Nanobody edits against an LprI family protein from Pseudomonas

The target is a lysozyme inhibitor LprI family protein from Pseudomonas, and the binder is a nanobody. The site mixes several kinds of chemistry: small helix residues and a tyrosine, an acidic helix end that runs into a polar loop, and a tail carrying an acid and a tryptophan. A binder has to bury greasy surface here without stranding charges or crowding the polar parts. Structures and outcomes alike are computed, not measured: they are what a structure prediction model leads us to expect, and real binding may differ.

Target sequence: MRKPETKTTWDSAHCAYAMREAAKDAVKEKYQNALATAKEYVDEGSLPKNVPAMMPPAQAAWEKFVEADCGVVGALVTGTASSTYQILCEYKHQIQRLHDLDHW

Starting binder, the first running best: QVQLVESGGGLVRPGGSLRLSCAASGSSSVLPGMGWYRQAPGKQRELVARIILFERIGYADSVKGRFTISRDNAKNAVYLQMNSLKPEDTAVYYCNARGSISSTDSYWGQGTQVTVSS

A model of the two together, with the target as the first chain:
């Protein structure tokens, strides 16, 4: 038996969550590839030794920024849509991060 | 899709010079990390030189001061000028190209033989 709630809000929340999680996984993989490649370049002498050490703090700072920024987005919306707006905000940040990591 | 072709190898006397070239095809953009590796018979392949976008260059200690890597972005090519060649430089030299630092893309040429002998 289906609940009488609007399926559009429920379906949108599930889609947004799935999209965000897939994008987060892609960002994590791309970041790990960058860190691994930077270490390889240090070992061969093509990159200064300090560069891989700078990468984890930069990624962590970006993650904290996303959490805070999207927390504001969610808080500006009342009702059951609040979490969906926050999740979509986070998703959009993941997509931009994938692009930015391509240019590291 | 990206194909690398090395050229410029050959036989040269100790103290001589050679210039290796590597042309990349199948890419409309400059590849960020290009370099040269070499492998002598019975030995592991080793880095000789790499040039990363914005002129960050690394050399193996054994070739510093003798070899110079350069690139021509308009031709999507990388070069290795090898001076003061020694018999221990004898190897097959391979061109390598890498995508962005965050990518796993890595492309290899077929290799060009360099022989330094009397």

Numbering runs sequentially along each chain, so it does not follow antibody schemes. In the starting pose, binder Arg50 pairs its charge with target Glu44, while the third loop (CDR3) of the binder, around Ile101, covers the helix and tail.

The first round combines Ile101 to Leu and Ser103 to Phe, both in CDR3. Ile101 sits against target Ala34, Thr37, Ala38 and Trp104, and its backbone hydrogen-bonds to Thr37; Ser103 only grazes Thr37. This variant is predicted to bind the target less tightly than the running best, which stays. The model gives neither new side chain a dependable placement. Phe is much bulkier than Ser, which may be the trouble, but the two edits are not separated.

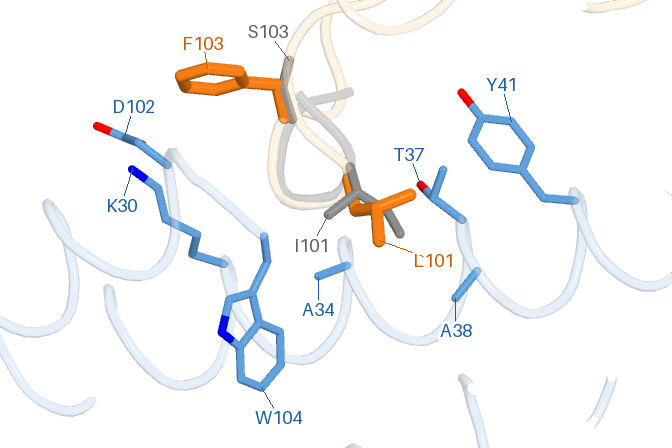
Close-up of Ile101 to Leu and Ser103 to Phe, old side chains gray, new ones orange and target residues blue, including Ala34, Thr37 and Trp104. These views use one predicted model apiece and draw its polar contacts as dashes; the text counts only contacts that most of the models share.

The next round pairs Ser100 to Asn with Ile101 to Thr. Ser100 rests on target Asp102, and Ile101 has the contacts just described. For the binder carrying both edits, the association is predicted to be disfavored relative to the running best, which is kept. Neither new residue settles reliably. Thr is smaller and more polar than Ile, a likely poor match for a greasy patch.

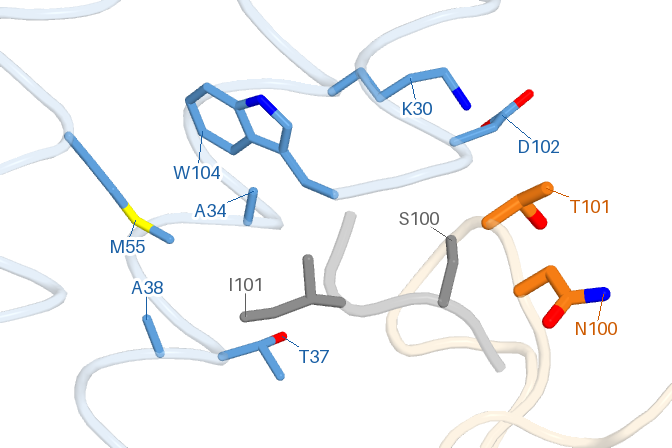
Close-up of Ser100 to Asn and Ile101 to Thr, the variant laid onto the earlier design's pose, with target Ala34, Thr37, Asp102 and Trp104.

Ser100 to Asn returns in this round, now with Ile101 to Phe, so only the residue at 101 differs from the round before. Once the pair is made, the interaction is predicted to be strengthened, and both edits carry forward. Phe101 keeps the old contacts, adds target Tyr41 and Leu47, and gains a backbone-to-backbone hydrogen bond with Ala34. The Asn100 side chain hydrogen-bonds to the backbone of Asp102. Beside Asn100, then, Phe is preferred to Thr, probably because its large aromatic side chain covers more greasy surface.

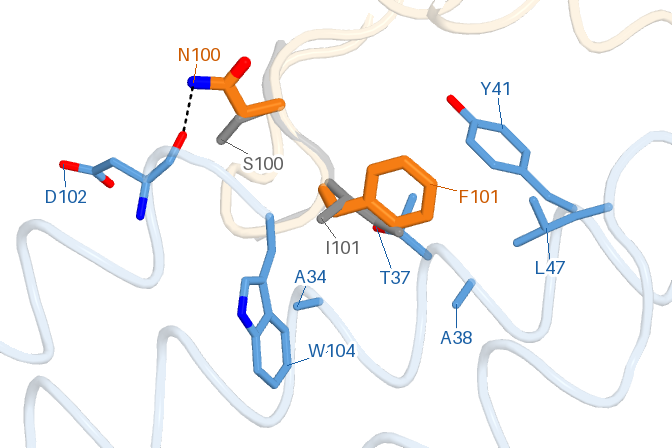
Close-up of Ser100 to Asn and Ile101 to Phe, with target Ala34, Tyr41, Leu47, Asp102 and Trp104.

This round makes Gly33 to Phe in CDR1 and Ser102 to Tyr in CDR3. Gly33 lies just within reach of target Tyr41. Ser102 rests on Lys30, its backbone hydrogen-bonds to Asn33, and its side chain does the same to the backbone of Leu101. The variant is predicted to bind far less tightly than the running best, so both edits are dropped. Neither aromatic residue is placed with confidence; two large side chains replacing very small ones may simply not fit.

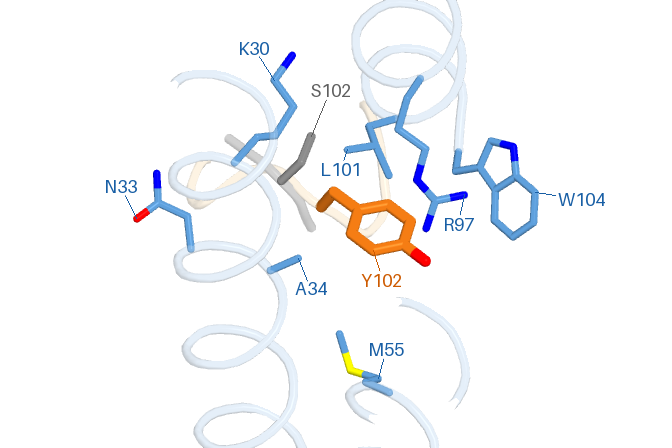
Close-up of Ser102 to Tyr, with target Lys30, Asn33, Leu101 and Trp104.

Next come Val30 to Arg in CDR1 and Thr104 to Pro in CDR3. Val30 has no lasting contact with the target, and Thr104 only skims Asn33. For the binder carrying both, the association is predicted to be favored over the running best, and both are kept. Arg30 comes loosely near target Asp102, His103 and Trp104, while Pro104 still only skims Asn33. Elsewhere, binder Ser102 gains a hydrogen bond to Asp102, and Arg98 trades one to Thr37 for contact with Tyr41. A positive charge near acidic Asp102 may help, though the edits are not separated.

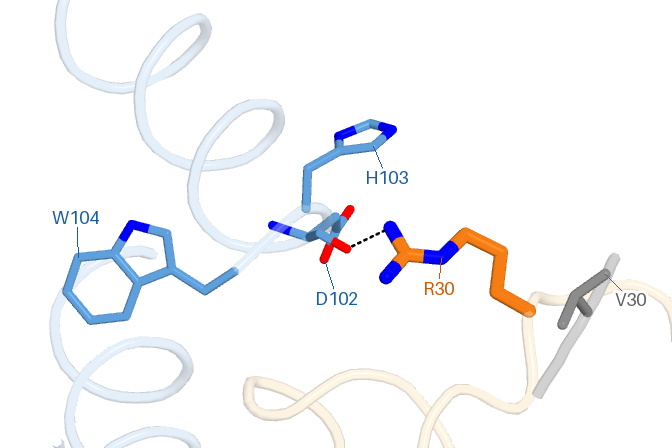
Close-up of Val30 to Arg, the old binder laid onto the new pose, with target Asp102, His103 and Trp104.

Arg56 to Thr in CDR2 is now tried alongside Ser102 to Tyr. Arg56 lies against target Leu47 and Pro48; Ser102 touches Lys30 and Leu101 and holds hydrogen bonds to Asn33, Leu101 and Asp102. With both edits made, the interaction is predicted to be badly undermined, and the running best stands. Neither replacement has a trustworthy position. Tyr is again much larger than the Ser it replaces, but the shorter, uncharged Thr could also contribute.

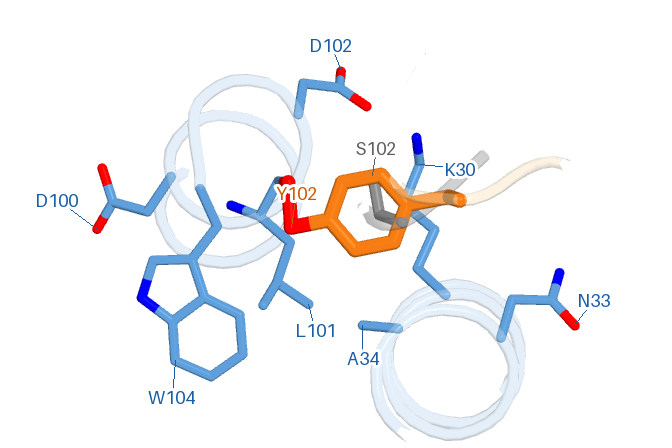
Close-up of Ser102 to Tyr, with target Lys30, Asn33, Leu101 and Asp102.

A single edit follows, Gly58 to Ala in CDR2, where the glycine barely meets target Gly45 and Ser46. The variant is predicted to bind more tightly than the running best and replaces it. Ala58 now rests against Ser46. The likely gain is a little extra contact from one small side chain.

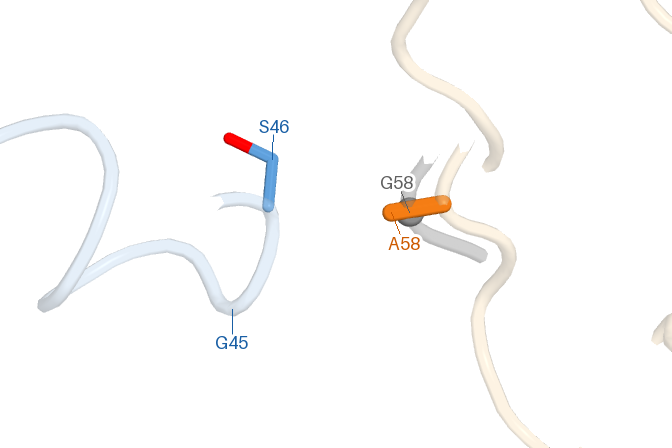
Close-up of Gly58 to Ala, with target Gly45 and Ser46.

In this round Gly33 to Ile joins Ser106 to Glu, at the far end of CDR3. Gly33 grazes target Tyr41, and Ser106 has no steady contact. For this binder, the association is predicted to be strongly disfavored relative to the running best, so neither edit is kept. Neither side chain is placed with confidence. Glu brings a negative charge and Ile brings bulk, and this round cannot say which matters.

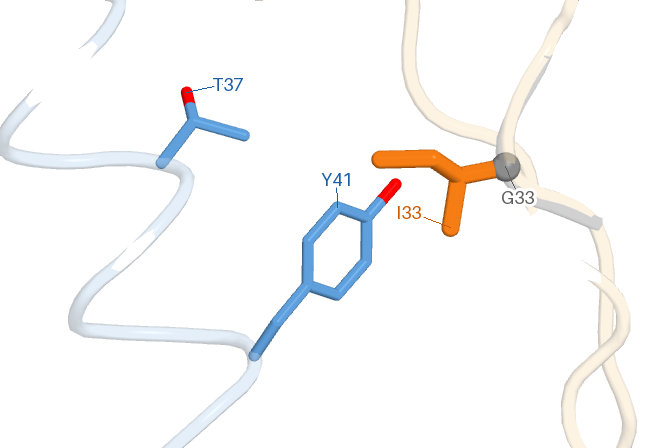
Close-up of Gly33 to Ile, the variant laid onto the earlier design's pose, with target Thr37 and Tyr41.

Two CDR1 neighbors change next, Leu31 to Met and Pro32 to Gly. Neither original residue has a steady contact with the target. Once they are made, the interaction is predicted to be heavily undermined, and the running best is unchanged. Met31 still touches nothing and Gly32 only brushes Tyr41, but two hydrogen bonds disappear in CDR3: Asn100 to the backbone of Asp102, and Phe101 to Ala34. Why edits in CDR1 cost those bonds is not clear from the contacts.

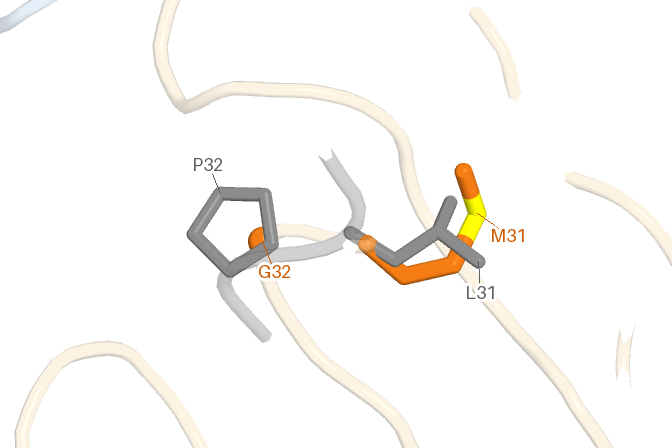
Close-up of Leu31 to Met and Pro32 to Gly, with no target residue close enough to be drawn.

Pro104 to Ala tests one of the residues carried forward, which skims target Asn33. This variant is predicted to bind less tightly than the running best, so Pro104 stays. Ala104 skims Asn33 in the same way, while binder Arg50 loses its packing against Ser46. Ala is smaller than Pro, but the local contacts do not really explain the drop.

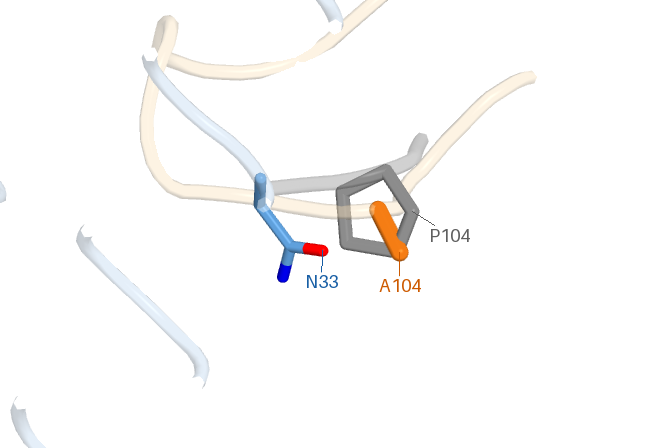
Close-up of Pro104 to Ala, with target Asn33.

Leu31 to Met is now made alone, again at a position without steady target contact. For the binder carrying it, the association is predicted to be strongly disfavored relative to the running best, and Leu31 is retained. Met31 makes no steady contact either, so the interface offers no reason. The round does show that this edit is damaging in the model even without the Pro32 change.

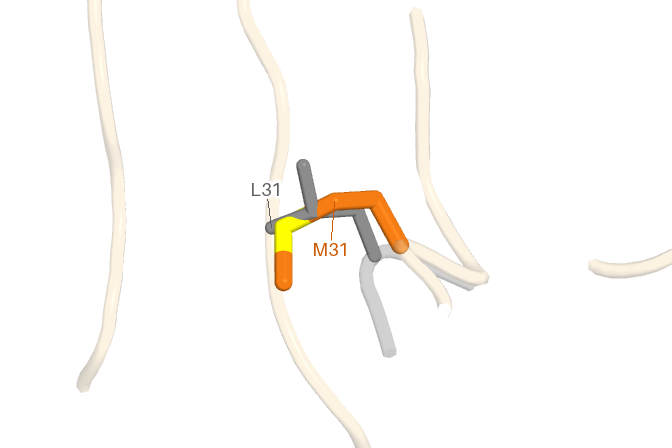
Close-up of Leu31 to Met, with no target residue close enough to be drawn.

The following round pairs Arg30 to Leu with Phe101 to Ile. Arg30 hovers near target Asp102, His103 and Trp104; Phe101 covers Ala34, Thr37, Ala38, Tyr41 and Trp104. With both edits, the interaction is predicted to be severely undermined, and neither is kept. The model cannot place either side chain dependably. The pair gives up a positive charge and an aromatic ring, either of which could matter.

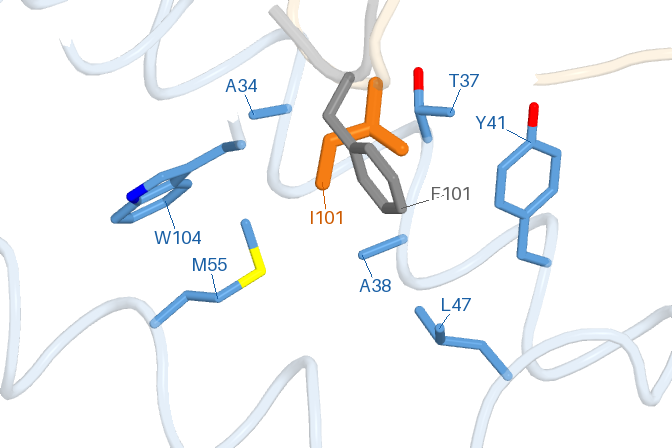
Close-up of Phe101 to Ile, with target Ala34, Thr37, Tyr41, Leu47 and Trp104.

Leu53 to Glu changes a CDR2 residue with no steady contact. The variant is predicted to bind less tightly than the running best, which is retained. Glu53 has no steady contact either. A greasy side chain has become a charged one, but the contacts do not show why that should hurt.

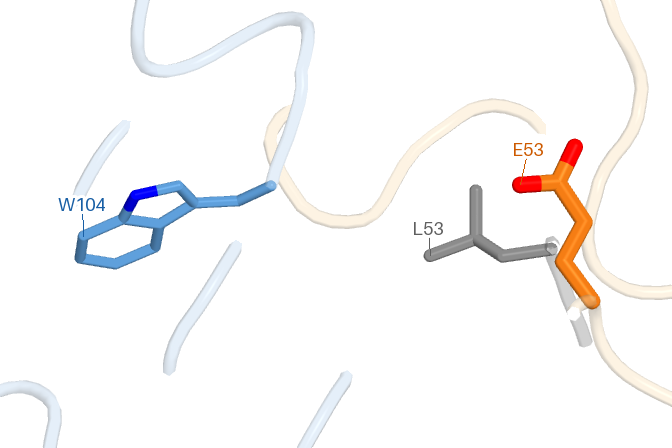
Close-up of Leu53 to Glu, with target Trp104.

Here Ser103 to Leu and Pro104 to Leu are made together. Ser103 lightly touches target Asn33 and Thr37, and Pro104 lightly touches Asn33. For this binder, the association is predicted to be strongly disfavored relative to the running best, so both originals remain. Neither leucine finds a dependable position. Two bulky greasy side chains beside polar Asn33 are a plausible mismatch.

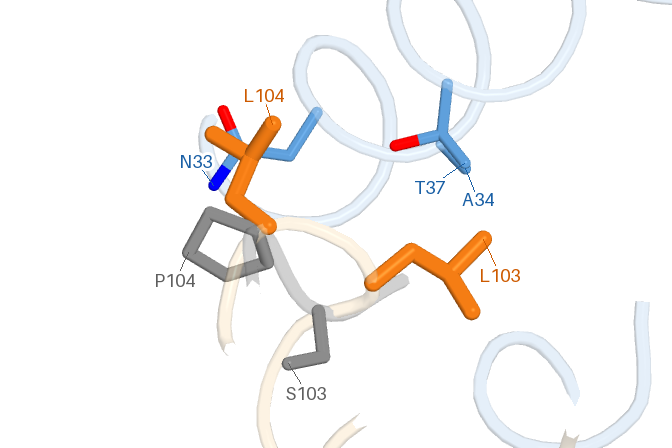
Close-up of Ser103 to Leu and Pro104 to Leu, with target Asn33, Ala34 and Thr37.

Gly33 to Ile comes back, this time with Gly99 to Lys in CDR3. Gly33 grazes target Tyr41; Gly99 has no steady contact. Once both are made, the interaction is predicted to be strengthened, and both carry forward. Ile33 packs against Tyr41, a sensible greasy-to-aromatic match, while Lys99 still touches nothing steadily. Arg50 gains a hydrogen bond to Ser46 and Phe101 a backbone one with Trp104, although Arg98 loses its salt bridge with Glu40 and Ser102 its bond to Asp102. The same Ile33 failed beside Glu106, so that partner, or the combination, becomes the likelier problem there.

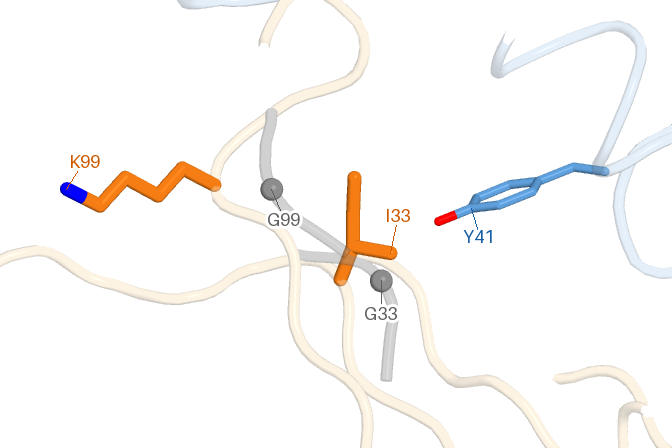
Close-up of Gly33 to Ile and Gly99 to Lys, with target Tyr41.

Phe101 to Met and Ser103 to Leu form the next pair. Phe101 packs on target Ala34, Thr37, Ala38, Tyr41, Leu47 and Trp104, and Ser103 skims Asn33 and Thr37. The variant is predicted to bind far less tightly than the running best, which stays. Met101 keeps the backbone bonds and all that packing except Leu47, and Leu103 now skims only Asn33. Met lacks an aromatic ring, which may count, but such modest contact losses do not explain so large a drop.

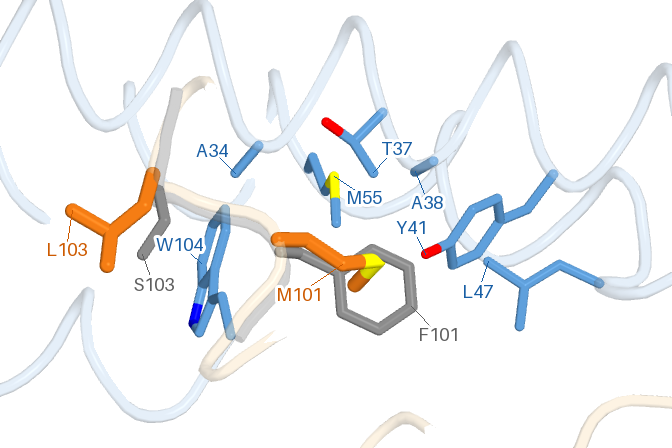
Close-up of Phe101 to Met and Ser103 to Leu, with target Ala34, Thr37, Tyr41, Leu47 and Trp104.

Arg98 to Lys and Phe101 to Leu are tried together, Arg98 resting on target Thr37 and Phe101 making its broad contact. For this binder, the association is predicted to be disfavored relative to the running best, and neither edit is kept. Lys98 still rests on Thr37. Leu101 loses Thr37, Ala38 and Leu47 from its packing and the backbone bond with Ala34, probably because it is smaller than Phe.

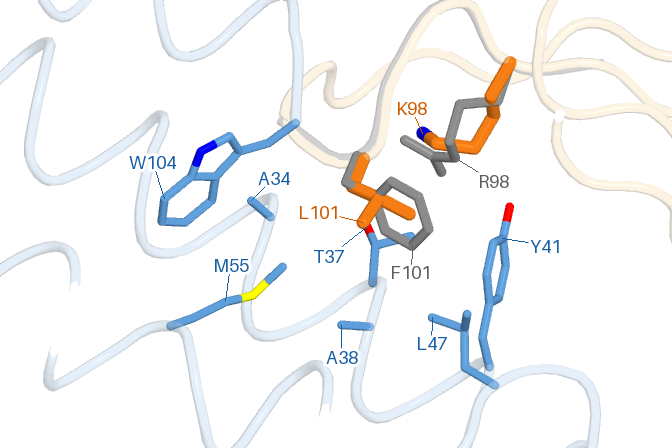
Close-up of Arg98 to Lys and Phe101 to Leu, with target Ala34, Thr37, Ala38, Leu47 and Trp104.

Ala58 to Gln enlarges the CDR2 residue that rests on target Ser46. Once it is made, the interaction is predicted to be badly undermined, and Ala58 stays. Yet Gln58 packs on both Gly45 and Ser46, and its side chain hydrogen-bonds to the backbone of Gly45. The added contacts do not explain the loss; the extra size may cost more than they return.

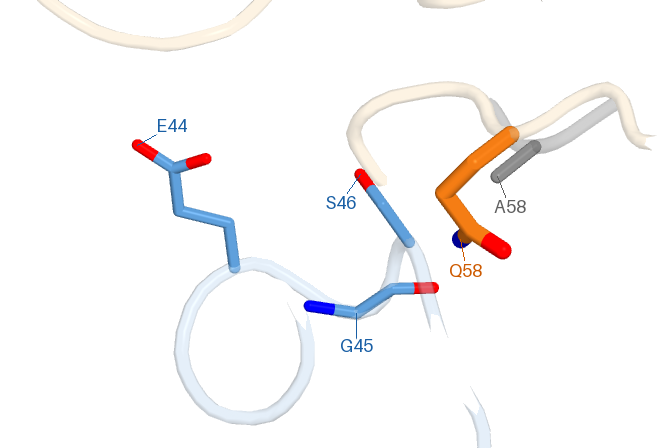
Close-up of Ala58 to Gln, with target Glu44, Gly45 and Ser46.

Another round makes Phe101 to His and Ser102 to Lys. Phe101 has its broad greasy contact, and Ser102 touches target Lys30 and Leu101, with hydrogen bonds to Asn33 and Leu101. This variant is predicted to bind far less tightly than the running best, and both edits are dropped. Neither side chain is placed reliably. Lys102 would put a positive charge near Lys30, and His is more polar than Phe, so both changes look unfavorable.

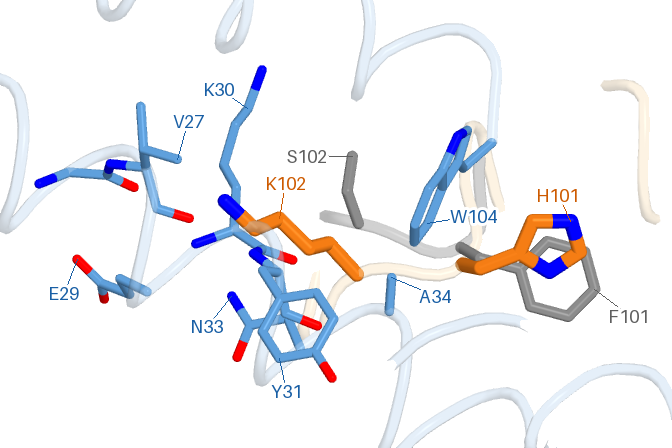
Close-up of Phe101 to His and Ser102 to Lys, the variant laid onto the earlier design's pose, with target Lys30, Asn33, Ala34 and Trp104.

The overall best is the binder from the round that added Ile33 and Lys99. It also carries Arg30, Ala58, Asn100, Phe101 and Pro104, and is predicted to bind far more tightly than the start.

Final binder: QVQLVESGGGLVRPGGSLRLSCAASGSSSRLPIMGWYRQAPGKQRELVARIILFERIAYADSVKGRFTISRDNAKNAVYLQMNSLKPEDTAVYYCNARKNFSSPDSYWGQGTQVTVSS

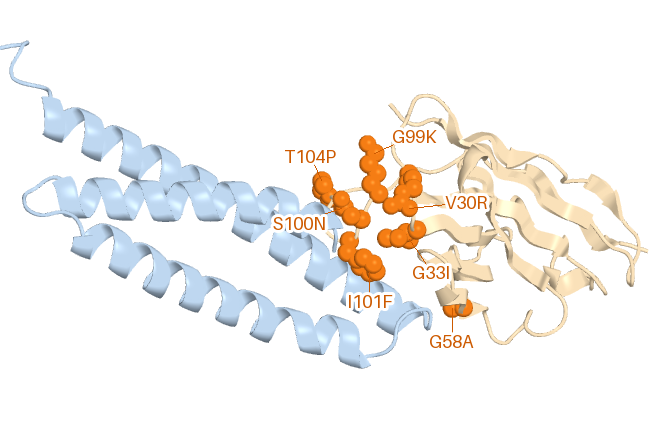
The whole final complex, target pale blue and binder pale orange, with the side chains that differ from the start as orange spheres.

What this target wants, as far as the predictions favor anything, is a large aromatic side chain at binder position 101, against target Ala34, Thr37, Ala38, Tyr41, Leu47 and Trp104. Phe does best there; Thr is worse in a matched comparison, while Ile, Leu, Met and His fall short only in company with other edits. Next to it, the predictions favor small, polar Ser102, which bonds to Asn33 and Leu101; Tyr and Lys there always accompany losses, never tested alone. Asn100 suits the backbone of Asp102. At the acidic helix end, Arg50 pairs with Glu44, helped by Tyr37 and Leu47 of the binder framework, though none of these was varied. Ile33 offers Tyr41 a greasy partner, and position 58 favors Ala over both Gly and the larger Gln. Pro104 is preferred to Ala, and Leu31 and Leu53 are best left alone, for reasons the contacts do not reveal. The things to avoid are bulk at 58, probably bulky greasy residues at 103, and added positive charge near Lys30.